# Fitting a nanobody to a TetR-type protein

The starting design is a 122-residue nanobody set against the helices of an HTH tetR-type domain-containing protein from *Liquorilactobacillus satsumensis*. The target sequence may represent just one domain.

Target: MTLQKQTSRHGKQLEMAILTTVWEQINKVGYQELTIKEVAQLAHTNTNTVYRHWQNKAVLVLAACAQFGPKPKNTAFQYWKAAR

Starting nanobody: QVQLAESGGGLVQAGGSLRLSCAASGRTSDLYAWGWFRQAPGKERDFVAGINLNDGTLYYADSVKGRFTITRDNYKNTLYLQMDSLKPEDTAVYYCKGLVLLSDGLRPYLVWGQGTLVTVSS

This is the structural model for those sequences.
Amino acid sequence: MTLQKQTSRHGKQLEMAILTTVWEQINKVGYQELTIKEVAQLAHTNTNTVYRHWQNKAVLVLAACAQFGPKPKNTAFQYWKAAR
Amino acid sequence: QVQLAESGGGLVQAGGSLRLSCAASGRTSDLYAWGWFRQAPGKERDFVAGINLNDGTLYYADSVKGRFTITRDNYKNTLYLQMDSLKPEDTAVYYCKGLVLLSDGLRPYLVWGQGTLVTVSS
């Protein structure tokens, strides 16, 4: 019974909250001004948690574009070209 | 989950041609972007050519347009870079790069090959 309410659902909720924050911030300040520290703060988490899920800023933004962009895979391709 | 392996590099005279291969293995259906980058000595790694696998659109850096061509063999899960009219400034280590988007879209990852050296002599 308890196993059916696993914490993995809370993990996805946190991941989605982080990506929502990234999307809002990138539309507000742009890619260059976006920082992991500010994203973590606004999403009510810490930078270690963000880095546990996404290895760097470029990958984090790619994930947000995939979730929220008007044409998410085309948007992700453009950031992929620039990602180091 | 996805691995990329380049081959086909070598020494070629200016004006010559060379074809690079990038073999993908693993869950290759999760690839959403696939392409080539290069790094000349003392320079940053730069985009050469790529494909958006979601819609099939091809992209080329201005410096290689008309000389380089991307093709794909879906059966072999291999991306090719045909390089014609090679110039000494094309000398670089060429890297294959991919973007993997998992089905939930939450945790994309980048994958790189190990690189293959192309030397163009004058």

Numbering runs sequentially along each chain, with no antibody scheme. The nanobody's CDR1, CDR2 and framework gather around the target's Phe77, Trp80 and Lys81. Its CDR3 lies along target Val59, Leu62 and Ala63 and reaches out to Lys12, Glu15 and Gln67.

All structures and outcomes here are computed predictions, untested by experiment. Each trial changes the nanobody and is compared with the reference, the best design up to that point.

## Around the target's Phe77 and Trp80

The first trial is Ala33→Lys, in CDR1, where alanine rests against target Phe77 and Trp80. Put simply, the binder is predicted to stick about as tightly as before. Lysine also reaches target Ala76, while the binder's Asn52 leaves Phe77. The extra reach may be offset by the cost of placing a charge among nonpolar groups.

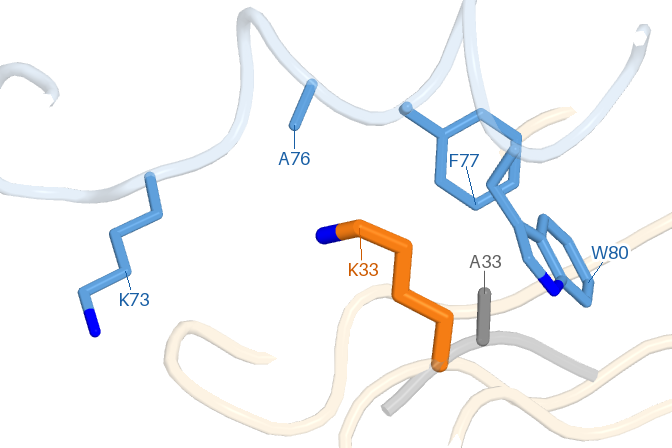
Ala33→Lys beside target Ala76, Phe77 and Trp80, with the old side chain gray, the new one orange and target residues blue. Each close-up shows one of several predicted models, with close polar atoms joined by dashes; the description keeps to bonds found in a majority of the models.

Tyr59→Val shrinks a CDR2 residue that leans on target Phe77. In the model, the change seems to do little for binding. Valine keeps that contact, so a full ring appears unnecessary. Elsewhere, binder Phe47 and Leu99 pick up target Trp80 and Ala76 respectively, while Leu101 loses target Ala66.

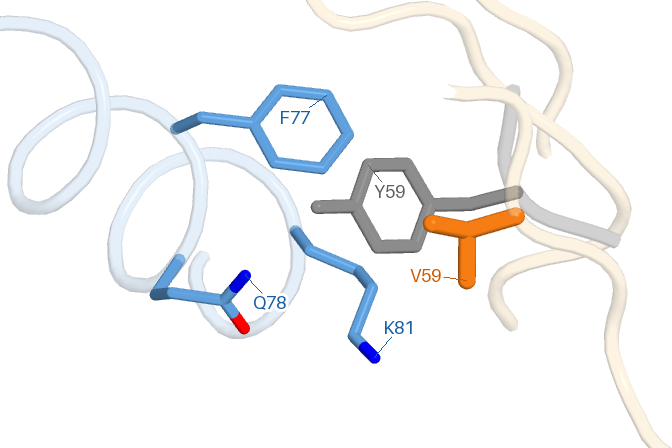
Tyr59→Val near target Phe77, Gln78 and Lys81.

Trp34→Asp replaces a CDR1 residue that only grazes target Trp80. If it is made, predicted binding is comparable. Aspartate is just as marginal, suggesting that this side chain contributes little to the interface.

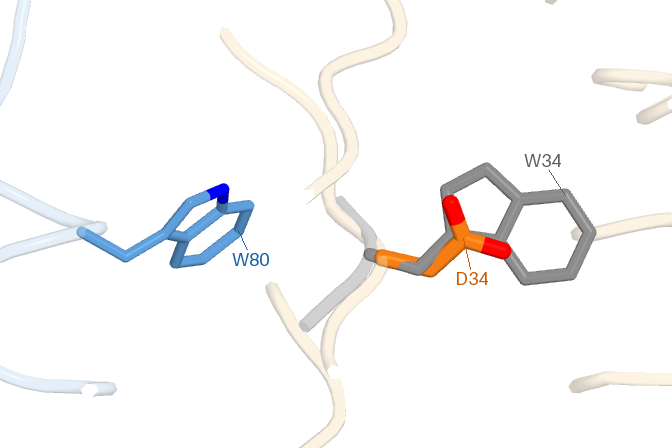
Trp34→Asp with target Trp80.

Tyr59→Ser/Asp104→Ile/Pro108→Ile extends into CDR3. Tyr59 touches target Phe77, and Pro108 sits on target Leu62 and Ala63. Asp104 forms a salt bridge with target Lys12 and a backbone hydrogen bond to Gln67. Evaluated together, the changes neither help nor hurt computed binding. The variant cannot be placed reliably, however, so this is weak evidence that any of them is harmless.

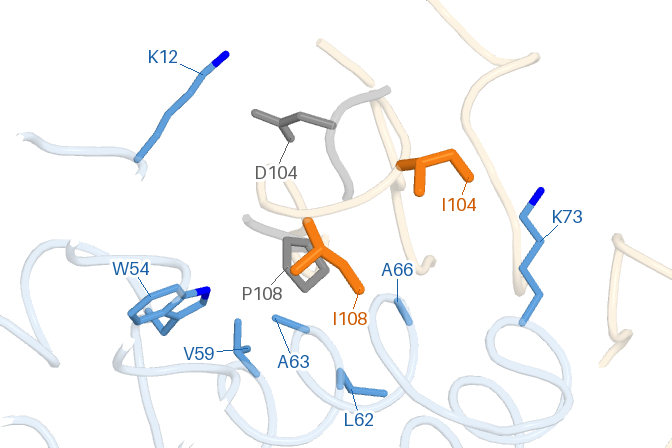
Asp104→Ile and Pro108→Ile with target Lys12, Val59, Leu62 and Ala63.

Ala33→Phe returns to the small residue facing target Phe77 and Trp80. Here the prediction is that binding is up, and this becomes the reference. Phenylalanine adds target Ala76 and binder Asn52 leaves Phe77, just as with lysine. The difference is probably chemical: an uncharged ring suits two aromatic neighbours better than a flexible, charged chain does.

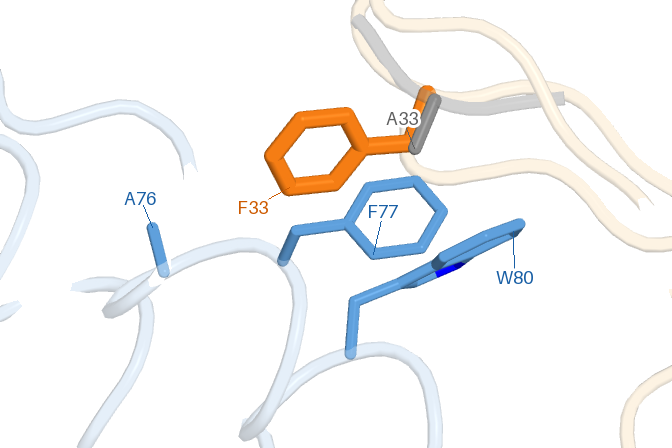
Ala33→Phe among target Ala76, Phe77 and Trp80.

Phe33→Trp/Gly50→Met/Leu99→Pro alters all three CDRs. Phe33 covers target Ala76, Phe77 and Trp80, Gly50 skims Phe77, and Leu99 lies against Leu62 and Trp80. Should these changes be made, recognition is expected to deteriorate sharply. No dependable pose emerges. Crowding from the larger side chains or a backbone distorted by proline could be responsible, but the trial cannot separate them.

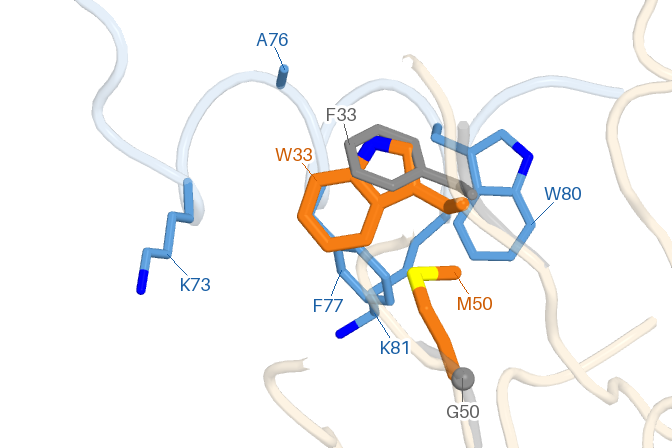
Phe33→Trp and Gly50→Met laid onto the reference pose, near target Phe77 and Trp80.

## CDR2 and the CDR3 loop

Asn52→Asp puts a charge on a CDR2 residue that now only brushes target Lys73. Put simply, the modelled binder sticks less tightly. Aspartate grazes Lys73 and Phe77 without forming a salt bridge. It may pay for being partly shielded from water and gain no partner in return.

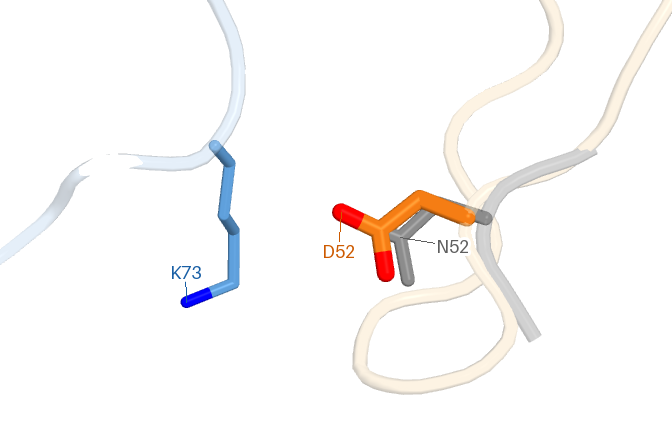
Asn52→Asp beside target Lys73.

Next comes Asp55→Pro/Gly105→Asn/Leu110→Phe. In the reference, Asp55 pairs with target Lys73, the Gly105 backbone hydrogen-bonds to target Gln67, and Leu110 touches target Val59, Ala83 and Arg84. The combination seems to hurt predicted binding, and its pose is uncertain. Proline cannot supply the salt bridge, though a less flexible CDR3 or the bulkier ring might matter as much.

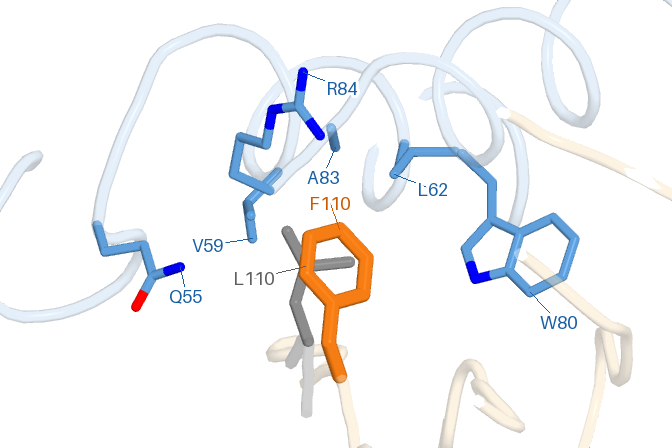
Leu110→Phe near target Val59, Ala83 and Arg84.

Trp34→Met/Ser103→Asp/Leu106→Phe mixes peripheral and central positions. Trp34 grazes target Trp80, and Ser103 has no lasting contact. Leu106 nestles against target Lys12, Met16 and Gln67, with its backbone hydrogen-bonded to Trp54. If all are made, the model suggests binding is likely to be better, and they are carried forward.

Met34 stays peripheral, Asp103 forms a salt bridge with target Lys12, and Phe106 keeps the leucine's contacts while adding target Glu15 and Leu19. Binder Pro108 gains target Val59, although binder Leu101, Gly105 and Arg107 lose their contacts with Ala66, Gln67 and His53 respectively. The charge pair and the fuller packing are both plausible contributors, but neither is isolated here.

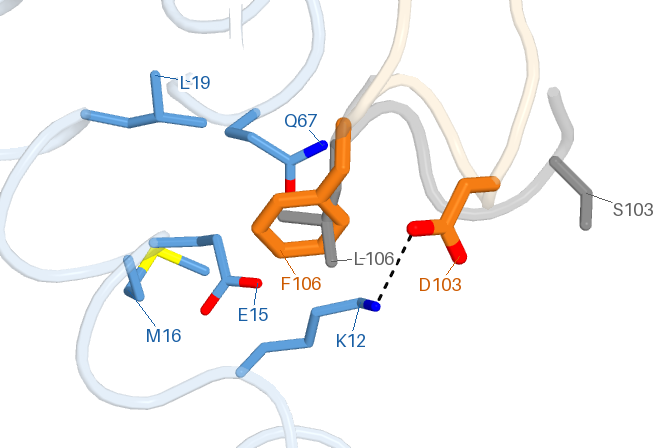
Ser103→Asp and Leu106→Phe with target Lys12, Glu15, Met16, Leu19 and Gln67.

Pro108→Ile is now tried alone, where proline lies across target Val59, Leu62 and Ala63. Binding is evaluated as much weaker in the prediction. Isoleucine touches the same residues, but binder Asp103 loses its salt bridge to Lys12 and Asp104 its backbone bond to Gln67. Proline may hold the loop in a shape that supports those distant contacts. The earlier, neutral trial containing this change had different neighbours and an unreliable pose, so that role may depend on context.

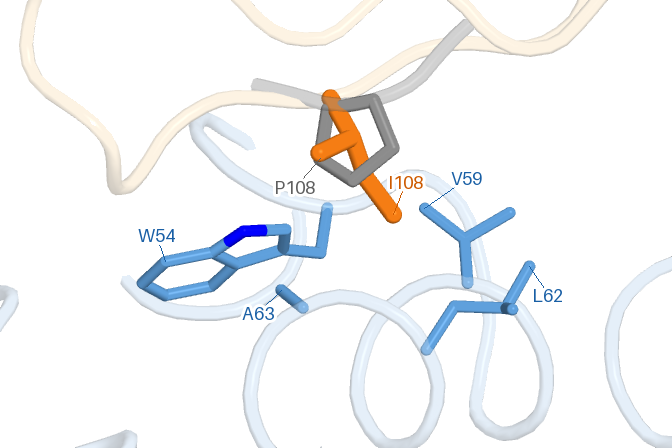
Pro108→Ile against target Val59, Leu62 and Ala63.

## The edges of the interface

Gly35→Tyr adds a ring at a CDR1 position in faint contact with target Trp80. The computed call is that binding is far down. The model finds no convincing placement, perhaps because tyrosine takes up room that the target's tryptophan needs.

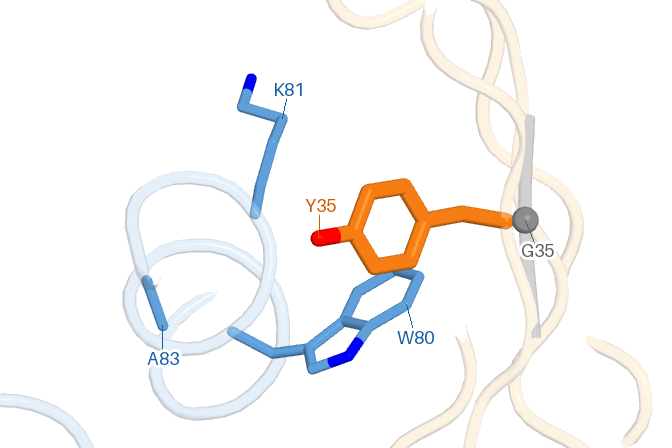
Gly35→Tyr laid onto the reference pose, near target Trp80, Lys81 and Ala83.

Ile51→Leu/Leu102→Ile/Asp104→Lys combines two isomer swaps with a charge reversal. Ile51 skims target Phe77, Leu102 has no regular partner, and Asp104 now holds only its backbone bond to target Gln67. Should these changes be made, predicted recognition continues roughly unaltered, so the reference stays. Neither Leu51 nor Ile102 engages the target steadily. Lys104 keeps the backbone bond, and binder Arg107 returns to target His53.

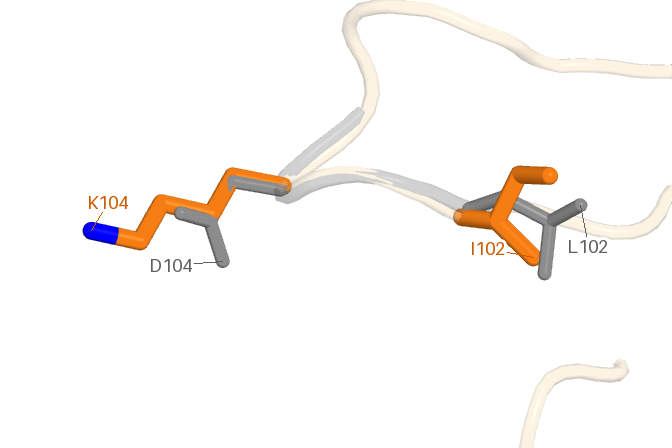
Leu102→Ile and Asp104→Lys, with no target residue close enough to draw.

Asp104→Lys by itself again swaps the side chain at the position whose backbone bonds to target Gln67. Put simply, the binder is predicted to stick more tightly, and this is the new reference. The bond survives and binder Arg107 again meets target His53. Lysine finds no partner of its own, so it may act by easing repulsion with the binder's neighbouring Asp103. The two isomer swaps, taken together, apparently masked this benefit.

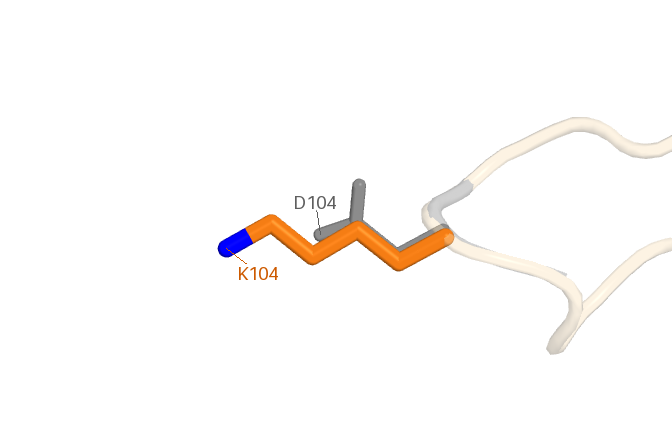
Asp104→Lys, with no target residue close enough to draw.

Tyr109→Glu changes a CDR3 residue with no consistent target contact. The change seems to help modelled binding, and it is kept. Glutamate makes no steady contact either, so the contacts do not explain the gain.

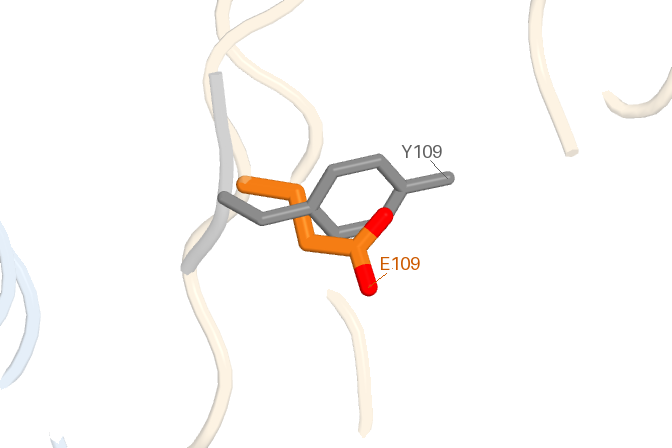
Tyr109→Glu, with no target residue close enough to draw.

## Beside the target's Phe77, Leu62 and Lys12

Gly50→Leu/Thr57→Ser/Tyr59→Asn reworks CDR2. Gly50 lightly touches target Phe77, Thr57 brushes target Lys73, and Tyr59 rests on Phe77. If these are made, computed binding is poorer. Leu50 presses against Phe77 and Trp80, Ser57 loses touch, and Asn59 stays on Phe77. Added contact is no guarantee of a better fit: leucine may crowd the rings, or polar asparagine may suit Phe77 less than tyrosine or valine does.

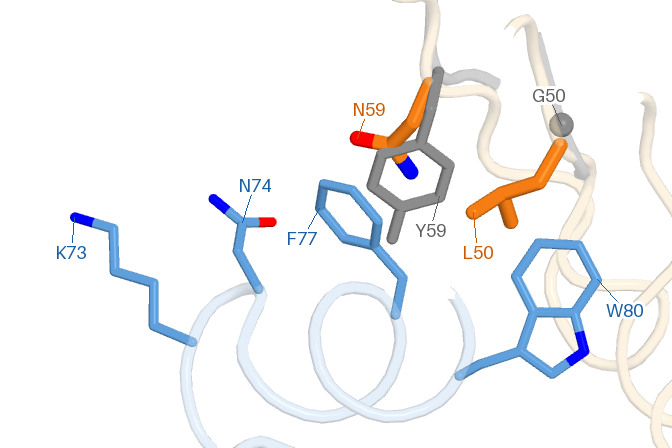
Gly50→Leu and Tyr59→Asn near target Lys73, Phe77 and Trp80.

Leu99→Ile rearranges the CDR3 side chain that touches target Leu62 and Trp80. On evaluation, it badly hurts predicted binding. Isoleucine has the same partners, so the contacts alone give no explanation. It branches closer to the backbone, which may fit this spot poorly. Proline, tried here in another much weaker variant, also restricts the backbone.

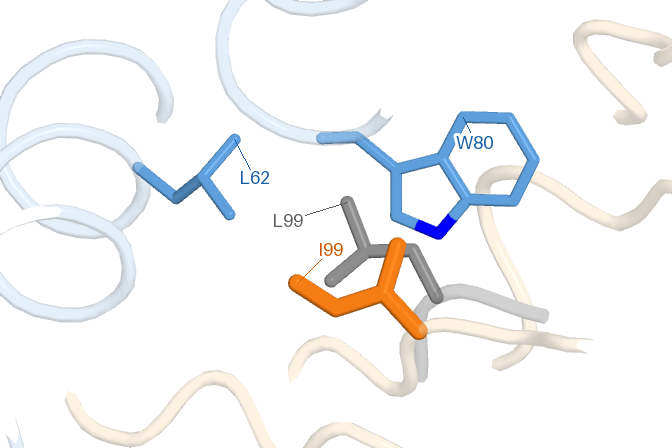
Leu99→Ile with target Leu62 and Trp80.

Asp103→Tyr replaces the acid that pairs with target Lys12 while sitting near the like-charged Glu15. The model's call is that binding is steeply down. Tyrosine makes no lasting contact, and binder Arg107 no longer sits near Lys12. Relief from those like charges apparently cannot make up for the lost salt bridge, though tyrosine's bulk may also count.

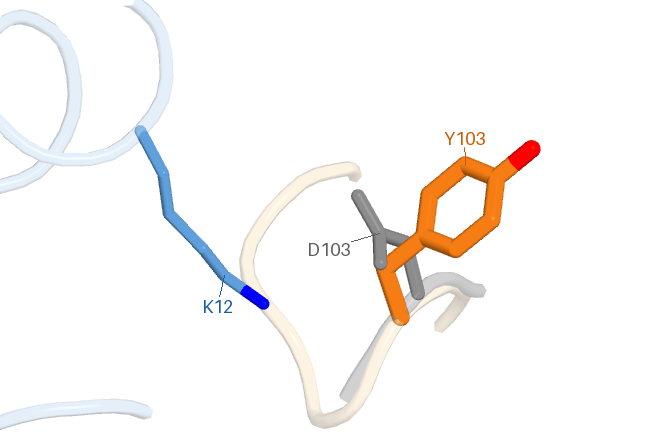
Asp103→Tyr beside target Lys12.

## What this target wants

The best design carries Ala33→Phe/Trp34→Met/Ser103→Asp/Asp104→Lys/Leu106→Phe/Tyr109→Glu. It is predicted to bind far better than the starting nanobody, with a confidently modelled interface.

Final nanobody: QVQLAESGGGLVQAGGSLRLSCAASGRTSDLYFMGWFRQAPGKERDFVAGINLNDGTLYYADSVKGRFTITRDNYKNTLYLQMDSLKPEDTAVYYCKGLVLLDKGFRPELVWGQGTLVTVSS

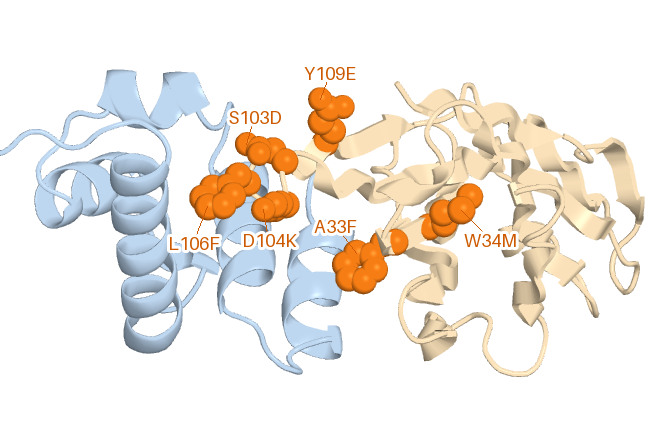
The final complex, with the target pale blue, the nanobody pale orange and side chains that differ from the start as orange spheres.

The predictions favor nonpolar cover for the target's Phe77 and Trp80. On the binder, that means an aromatic ring at 33 and leucine specifically at 99, supported by Phe37, Phe47 and Tyr59, where valine also serves. Binder Lys97 hydrogen-bonds to the backbone of target Trp80 and Ala83, and Glu44 and Trp112 engage target Arg84, though those positions were never varied.

Along CDR3, the predictions favor proline at 108 over target Val59, Leu62 and Ala63, and aspartate at 103 facing target Lys12. The binder's Arg107 pairs with target Glu15. Phe106 fits against target Met16 and Leu19, although it arrived with other changes. Lysine at 104 and glutamate at 109 are preferred without any clear side-chain partner on the target.

The predictions argue against isoleucine at binder position 99 or 108, aspartate at 52, and tyrosine at 35 or 103. Enlarging Gly50 also looks risky, though it was only tried in combinations. Across this surface, shape and charge appear to matter even when the residues in contact stay the same.